Designing a nanobody against an Acidobacteriota acyl carrier protein

The target was an acyl carrier protein from Acidobacteriota, or possibly one domain of it: MEFSSAVEIGKIPELVQEFFQHVLYGEEPVFISDEATIWDVSMSTTEELIKRCSEYYGTTISLEDFNQPLWQLLRQLNNKRGGI

The starting binder was this nanobody, numbered sequentially along its chain: QVQLVETGGGLVQAGGSLRLSCATSGFLSSLDNLGWYRQAPGKERELVASILRFGPIKYADSVKGRFTISRDNAKNTISLEMNSLKPDDTAVYYCNIRYRGEYLEENWGQGTQVTVSS

Folding the sequences together gives this model.
């Protein structure tokens, strides 16, 4: 059992639900910590994740972006929607 | 850098079965994320089965009910049992392991060819 904070991820449940629905095509885990990254919740390839993010959010995301905590990634995706 | 060696592929008739194995030079633990992928000619590599440390075992819809992913931590191996094989399952199959919740450089083995004849 992991004893971790979920304060930041807990502030954006709508962004989490949207991401799992449109990028991961899957069920949300019961618990996601603030330290979790995309690599804790998906075995999709980097290429597939970049493609899905581009198709849904309209933005380019790098490998370095994926290595940040998921809650930060989701806020970044939300902020960059439709951007260049 | 972890080495991955996939074995167990071959030519089988539709409806047949194969069991793929993936040997790894690194330690397997219950905290590792594991996946089997396949790549058909002219297509992108696709995830067909995964075990996530924080999630359930998942399968691609096209293989659900026919494929079973498993691990044997004592033998440092990951397996994919494939039943009721179809010609559309023809591909090179790859395993992968993520030892932490952070991305480590993608490291692919040579894969193992599965060919399903009609």
């Amino acid at each position: 059992m992991e004893f971790s904070s979920a304060v930041e991820i807990g502030k954006i449940p709508e962004l989490v639900q949207e991401f799992f629905q449109h990028v991961l095509y899957g069920e949300e885990p019961v618990f996601i910590s603030d330290e979790a990254t995309i690599w804790d919740v998906s075995m999709s390839t980097t290429e597939e994740l970049i493609k899905r993010c581009s198709e849904y959010y309209g933005t380019t995301i790098s490998l370095e972006d994926f290595n940040q905590p998921l809650w930060q990634l989701l806020r970044q995706l939300n902020n960059k929607r439709g951007g260049i | 850098q972890v080495q991955l060696v996939e074995t167990g592929g071959g030519l089988v008739q539709a409806g047949g079965s194969l069991r793929l194995s993936c040997a790894t030079s690194g330690f397997l633990s219950s905290l590792d994320n594991l996946g089997w992928y396949r790549q058909a000619p002219g297509k992108e590599r696709e995830l067909v089965a995964s075990i996530l440390r924080f999630g359930p075992i998942k399968y691609a819809d096209s293989v659900k009910g026919r494929f079973t992913i498993s691990r044997d931590n004592a033998k440092n191996t990951i397996s994919l049992e494939m039943n009721s094989l179809k010609p559309d399952d023809t591909a090179v199959y790859y395993c992968n392991i993520r030892y932490r919740g952070e991305y480590l450089e993608e490291n692919w083995g040579q894969g193992t060819q599965v060919t399903v004849s009609s």

Every structure and binding outcome described here was computed, and none was measured.

Bearing the Arg98Tyr and Gly101Lys mutations, both in CDR3, the binder was predicted to bind less strongly than the starting design. Arg98 had lain against the target's Trp39 and Met43 and hydrogen-bonded to the backbone of Ser42 and Ser44, while the backbone of Gly101 had bonded to the target's Thr37. The variant could not be placed reliably on the target, so neither mutation could be blamed alone. Both were discarded.

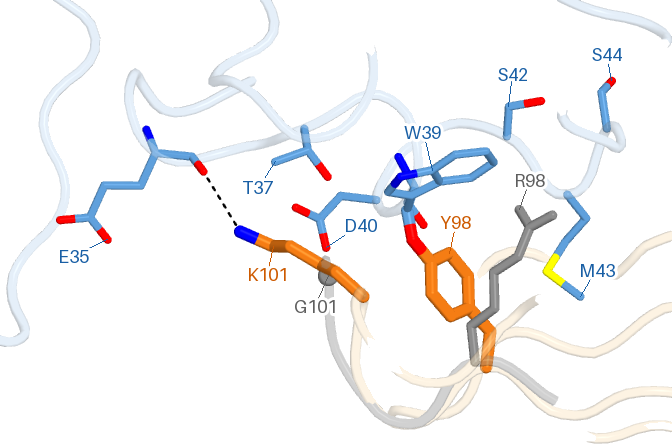
Arg98Tyr and Gly101Lys near the target's Thr37, Trp39 and Ser42 to Ser44, with old side chains in gray, new ones in orange and target residues in blue. Only one of the repeated predictions is pictured each time, with dashes for its possible hydrogen bonds; the text follows the consensus of the predictions, so the two can differ.

With Phe54Tyr in CDR2 and Tyr103Pro in CDR3, predicted affinity stayed level with the starting design. Phe54 had grazed the target's Pro29, and the tyrosine found no lasting contact. Tyr103 had rested on the target's Trp39 and Leu63, whereas proline lay against Asn67. The aromatic ring at 103 therefore seemed dispensable, but the pair offered no gain and was not kept.

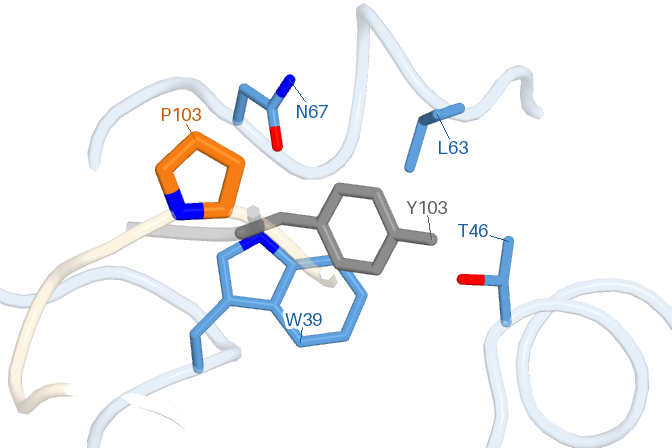
Tyr103Pro with the target's Trp39, Thr46, Leu63 and Asn67.

When Tyr103Leu alone was included, the binder was expected to track the starting design closely. Like proline, leucine exchanged the contacts with the target's Trp39 and Leu63 for one with Asn67. This suggested that a smaller nonpolar side chain could serve equally well at this point in CDR3. Tyr103 was retained.

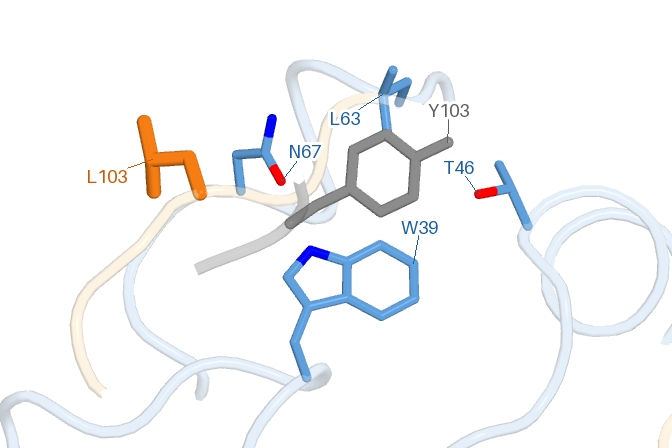
Tyr103Leu beside the target's Trp39, Leu63 and Asn67.

Under Gly101Arg, predicted binding was preserved. The backbone hydrogen bond to the target's Thr37 survived, and the new side chain lay along Asp40 and formed salt bridges with it and Glu35. The backbone of the binder's Tyr103 also bonded to the target's Asn67. Arginine complemented this acidic patch, but the cost of ordering a flexible side chain and stripping water from charged groups may have cancelled the benefit. The mutation was not adopted.

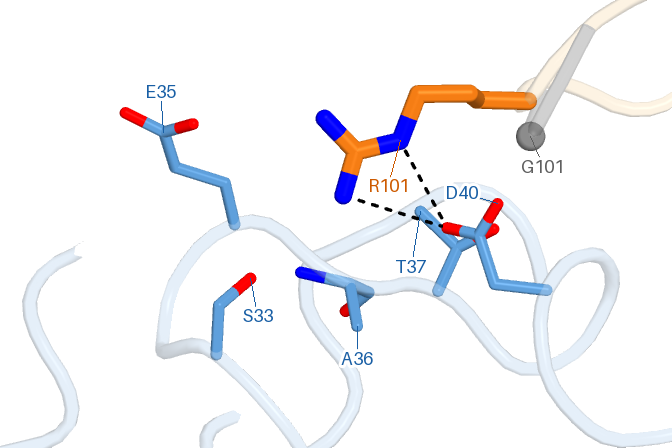
Gly101Arg with the target's Glu35, Thr37 and Asp40.

Given Glu102Gln in CDR3, the binder was predicted to bind no differently. Glutamate had only brushed the target's Trp39, and glutamine brushed Trp39 and Asn67. At so peripheral a position, removing a negative charge apparently mattered little. The starting design remained the best design so far.

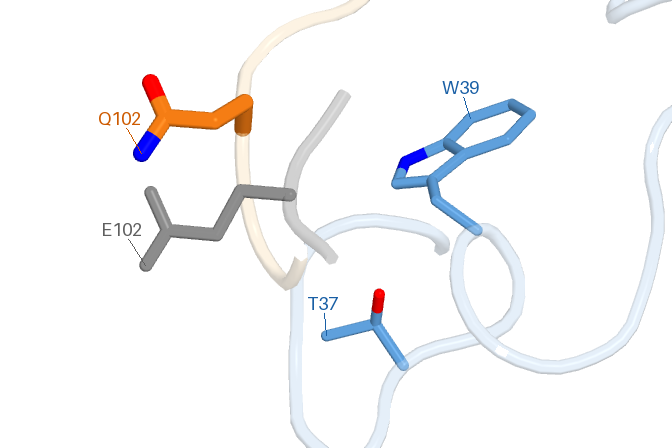
Glu102Gln near the target's Thr37 and Trp39.

Carrying Asn33Phe in CDR1 together with Phe54Tyr, the binder was predicted to hold the target less strongly. Asn33 had hydrogen-bonded to the backbone of the target's Trp39 and lain against Met43, and the variant yielded no dependable complex. Phenylalanine is bulky and cannot supply that bond, which made it the likelier cause, particularly as Phe54Tyr had been tolerated in another pair. The two were not separated here, and both were dropped.

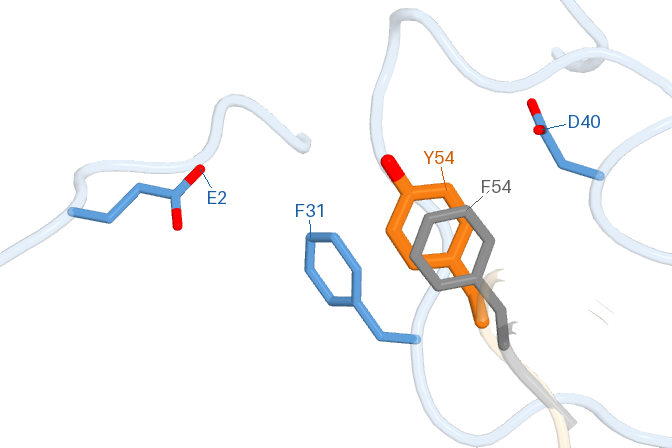
Phe54Tyr with the target's Glu2, Phe31 and Asp40.

The predicted affinity of the Arg53Tyr variant rose above that of the starting design. This CDR2 arginine had hardly reached the target's Asp40, but tyrosine both rested against it and hydrogen-bonded to it. Elsewhere, the binder's Glu44 came to lie against the target's Glu47, and Arg98 lost its contact with Trp39 and its bonds to the Ser42 and Ser44 backbone. A rigid ring bearing a hydroxyl seemed to suit Asp40 better than a loosely placed positive charge. This became the best design so far.

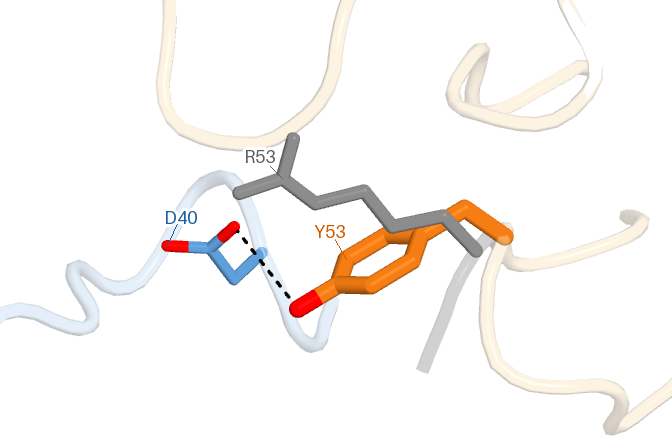
Arg53Tyr beside the target's Asp40.

With Asn33Asp and Gly101Asn added, the binder was expected to fall far short of the best design so far. Asn33 had bonded to the target's Trp39 backbone, and the backbone of Gly101 had by now paired with Asp40. No convincing bound arrangement emerged. Aspartate has the shape of asparagine but lacks its hydrogen-bond donor and brings a negative charge near the target's Asp40, a plausible explanation, although Gly101Asn could have contributed. Neither was kept.

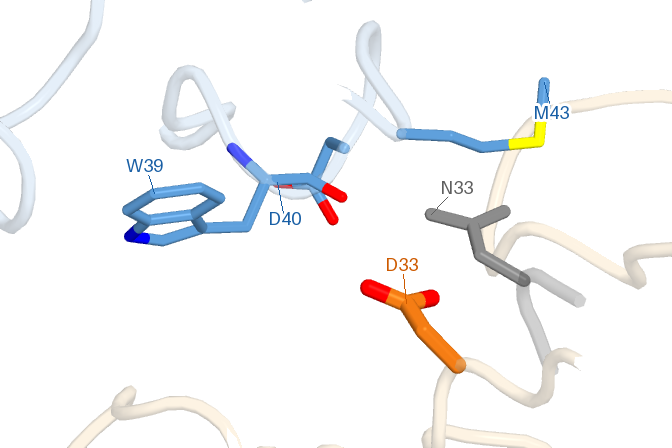
Asn33Asp with the target's Trp39, Asp40 and Met43.

Under Lys58Glu and Tyr59Leu, both in CDR2, predicted binding improved. Lys58 had skimmed the target's Leu24 and Gly26, glutamate skimmed Tyr25 and Gly26, and neither residue at 59 made a persistent contact. The gains appeared elsewhere, as the binder's framework residue Leu47 settled against the target's Ser44 and its CDR3 residue Glu105 hydrogen-bonded to Thr46. The pair may have adjusted how the nanobody sat, but the credit could not be divided. Both mutations joined Arg53Tyr in the best design so far.

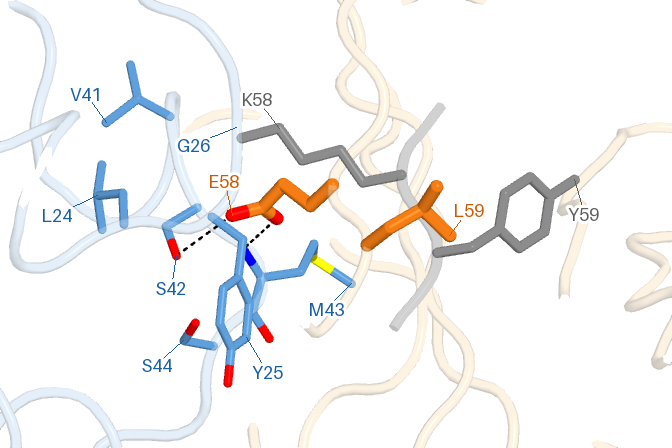
Lys58Glu and Tyr59Leu near the target's Leu24 to Gly26 and Val41 to Ser44.

Given Asn33Glu, the binder was predicted to bind far worse. In the best design so far, Asn33 hydrogen-bonded to the backbone of the target's Trp39 and Asp40 and pressed against Met43. With glutamate, the model could not settle on a binding position. A longer, negatively charged side chain with no donor was probably ill suited to this close approach to the target's backbone. Asparagine stayed.

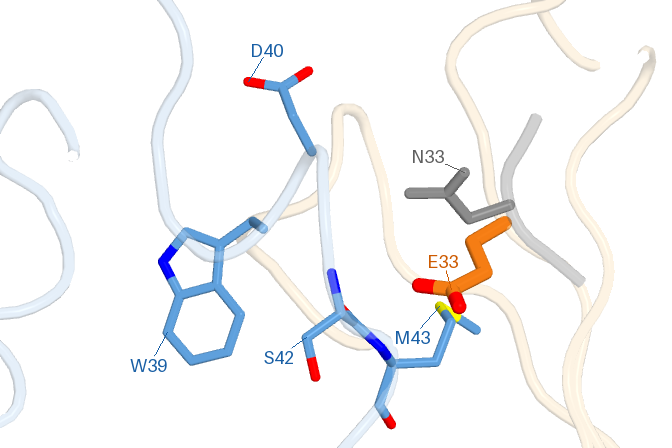
Asn33Glu, overlaid on the earlier design's pose, with the target's Trp39, Asp40, Ser42 and Met43.

Bearing Asn33Gln, the binder was predicted to bind much less strongly, and the mutation was rejected. Glutamine retains the neutral amide with which asparagine had engaged the target's Trp39 and Asp40, yet the complex was again uncertain. Charge alone thus could not account for the sensitivity of this position. An extra methylene group was apparently enough to misplace the amide or crowd the target's Met43.

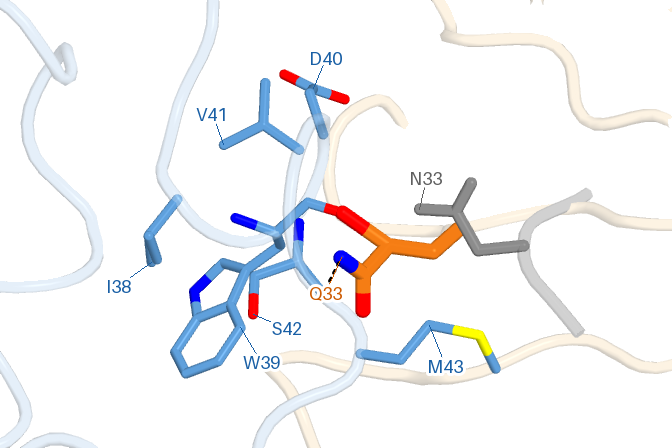
Asn33Gln among the target's Trp39, Asp40 and Met43.

The Leu34Val variant's computed affinity climbed above that of the best design so far. Both leucine and valine at this CDR1 position made only glancing contact with the target's Met43. The binder's Asn33 lost its bond to the Asp40 backbone, while the framework residue Glu44 no longer sat against the target's like-charged Glu47. Relief of that repulsion may have helped, though the direct contacts of residue 34 did not explain the gain. Leu34Val was carried forward.

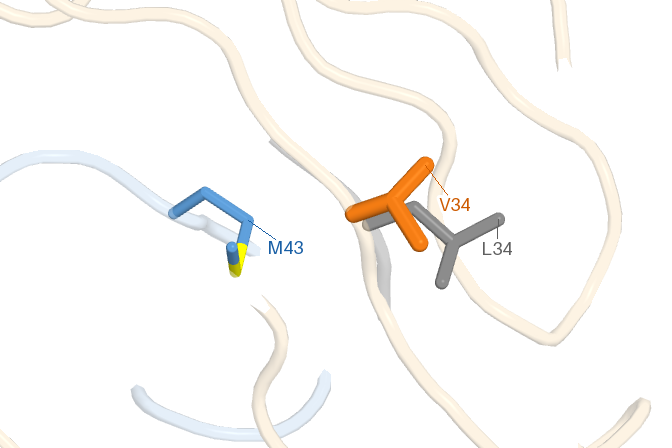
Leu34Val near the target's Met43.

With Tyr103Leu included in this new background, the binder was expected to match the best design so far. Tyrosine had touched the target's Trp39 and Leu63, and leucine kept only Trp39. As before, the ring and its contact with Leu63 seemed to contribute little that a smaller nonpolar residue could not replace. The mutation was left out.

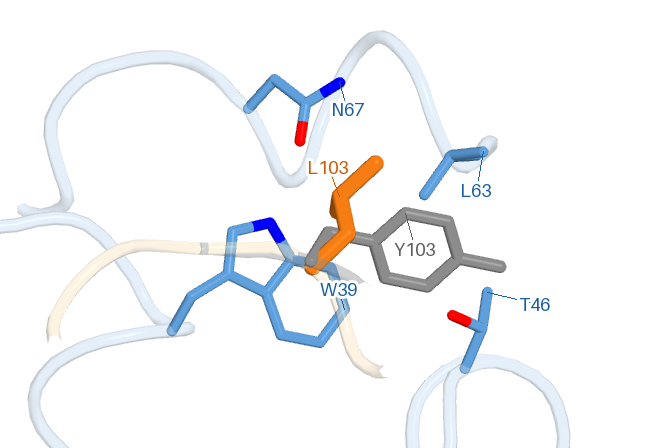
Tyr103Leu with the target's Trp39, Thr46, Leu63 and Asn67.

Under Leu52Ile in CDR2, predicted binding was severely impaired. Both isomers lay against the target's Val41 and Ser42, so the local contacts gave no clear reason. Elsewhere, the repulsion between the binder's Glu44 and the target's Glu47 returned, and Tyr103 gained a hydrogen bond to Thr46. Isoleucine branches closer to the backbone than leucine and may have fitted this surface less well. Leu52 was retained.

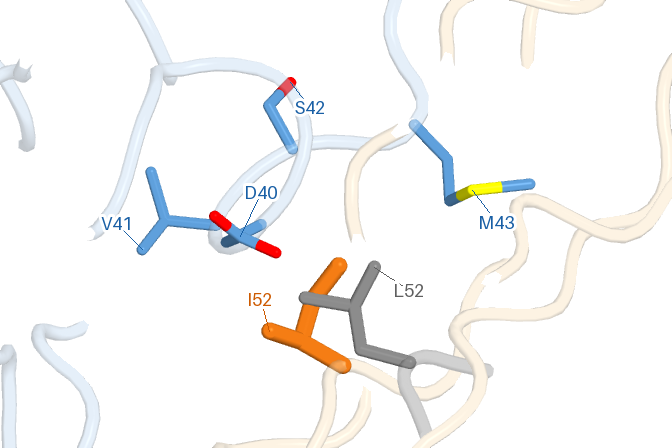
Leu52Ile against the target's Asp40, Val41, Ser42 and Met43.

Given Asn33Gln and the CDR3 mutation Leu104Pro, the binder was predicted to bind far more weakly. Asn33 had still engaged the target's Trp39 backbone and Met43, whereas Leu104 had no regular partner. The variant had no well-defined position on the target. Asn33Gln had done as much by itself earlier and was probably sufficient here, leaving the effect of proline unknown. Both were discarded.

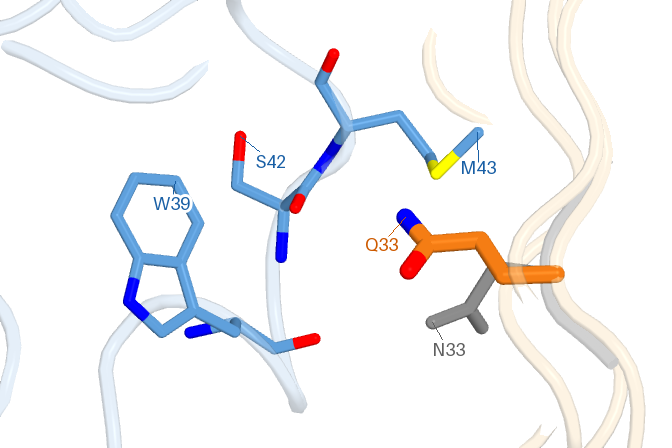
Asn33Gln, superimposed on the earlier design's pose, with the target's Trp39, Ser42 and Met43.

Bearing Arg98Val, the binder was predicted to bind the target much less strongly. In the best design so far, Arg98 hydrogen-bonded to the backbone of the target's Ser42 and lay alongside Met43. Valine kept no stable contact, and the binder shifted on the target. Arginine's reach and donor groups probably anchored CDR3 here, consistent with the earlier loss when tyrosine replaced it as part of a pair. Arg98 stayed.

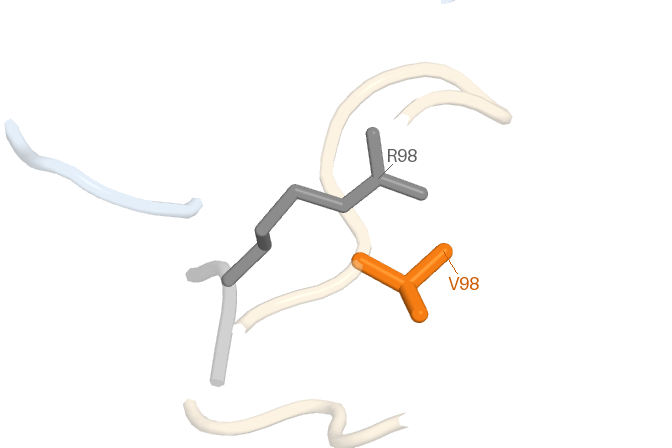
Arg98Val, with the old binder laid onto the new pose and no target residue close enough to be drawn.

The Glu105Phe variant's predicted affinity stayed level with the best design so far. Glutamate had hydrogen-bonded to the target's Thr46, including its backbone, while phenylalanine merely grazed Met43. Those bonds apparently gave little net benefit, perhaps because water could satisfy the same groups nearly as well. The mutation was not taken forward.

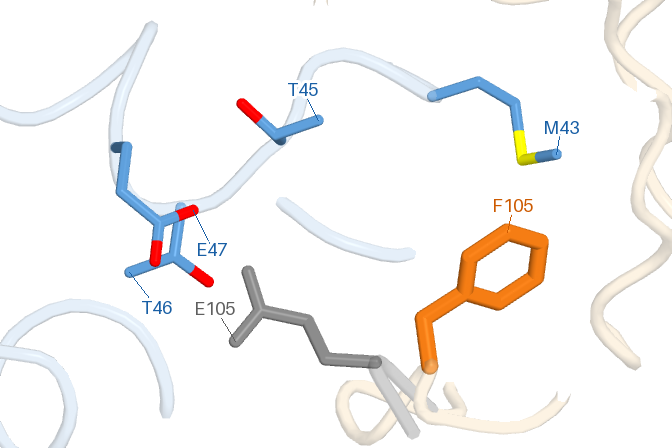
Glu105Phe with the target's Met43, Thr45, Thr46 and Glu47.

With Phe54Trp included, the binder was expected to underperform the best design so far. Phe54 now rested on the target's Pro29 and Val41. Tryptophan kept these contacts, reached Phe20 and Glu28, and hydrogen-bonded to the Glu27 backbone, but the binder moved. Its Asn33 regained the bond to the target's Asp40 and its Glu46 escaped the like charge of Glu48, while its Leu47 lost both the contact with Ser44 and a backbone bond to Glu48. The larger ring seemed to gain local contacts at the expense of the overall fit, and it was rejected.

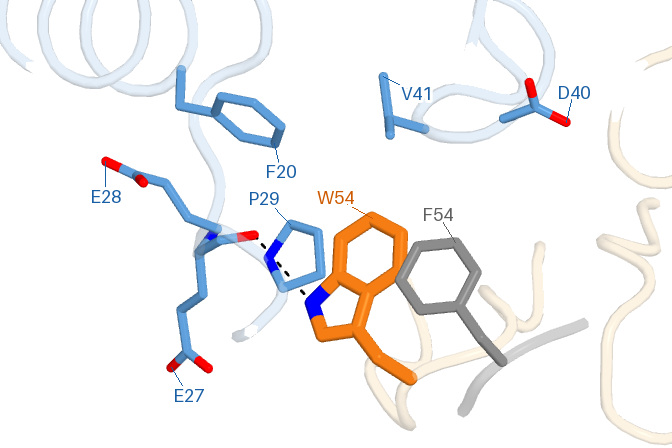
Phe54Trp among the target's Phe20, Glu27, Glu28, Pro29 and Val41.

Under Glu58Gln, predicted binding was impaired. In the best design so far, Glu58 had come to lie against the target's Ser42, hydrogen-bonding to it and to the Met43 backbone. Glutamine only brushed Leu24, Gly26, Val41 and Met43, and the binder's Ala60 lost contact with the target's Tyr25. A carboxylate is a stronger hydrogen-bond acceptor than an amide, which probably suited the donors on this loop. Glu58 was kept.

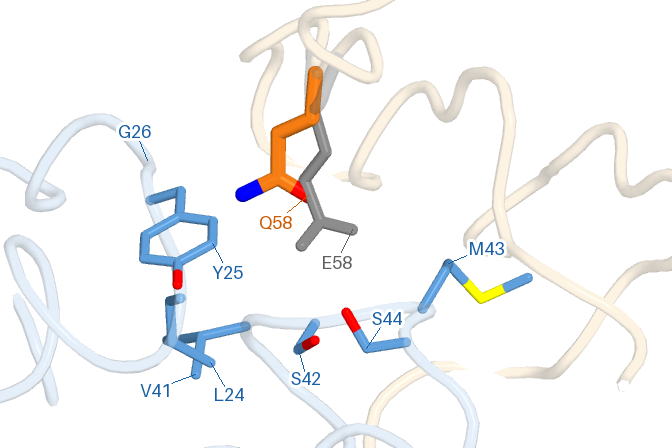
Glu58Gln near the target's Tyr25, Gly26, Ser42 and Met43.

The best design overall carried Leu34Val, Arg53Tyr, Lys58Glu and Tyr59Leu. It was predicted to bind far better than the starting design, with moderate confidence in the modelled interface. Its sequence was: QVQLVETGGGLVQAGGSLRLSCATSGFLSSLDNVGWYRQAPGKERELVASILYFGPIELADSVKGRFTISRDNAKNTISLEMNSLKPDDTAVYYCNIRYRGEYLEENWGQGTQVTVSS

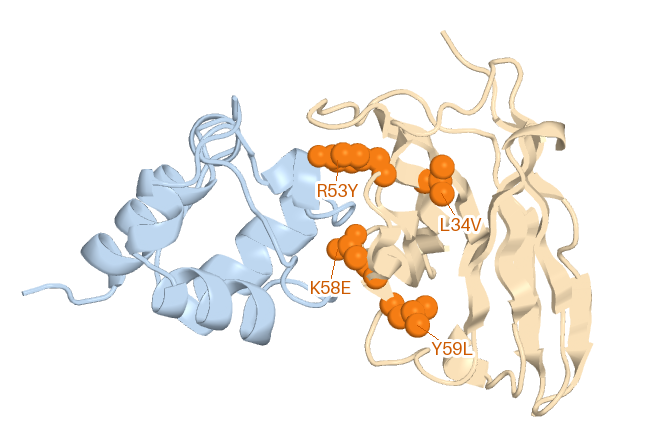
The final complex, with the target in pale blue, the binder in pale orange and the side chains that differ from the start as orange spheres.

The predictions favored a binder that enclosed the target's stretch from Trp39 to Thr45, where a short helix runs into a loop. The target's Met43 was central, held by the binder's Asn33, Leu47, Ser50 and Arg98, with Tyr37 and Glu58 bonding to its backbone. The polar groups along this stretch called for precisely placed partners: a short neutral amide at binder position 33, a long donor at 98 and a carboxylate at 58. Beside them, the models preferred leucine at 52 against the target's Val41 and Ser42, tyrosine at 53 against Asp40, and a ring smaller than tryptophan at 54 against Pro29 and Val41. Valine was favored over leucine at 34, while leucine at 59 was supported only together with Glu58.

The predictions argued against lengthening or charging binder residue 33, shortening 98, moving the branch point at 52 and neutralizing 58. They also hinted that acidic framework residues were better kept away from the target's Glu47. Binder positions 101, 102, 103 and 105 each tolerated a mutation without gaining from it, and added contacts, whether salt bridges or a larger ring, did not by themselves improve predicted binding.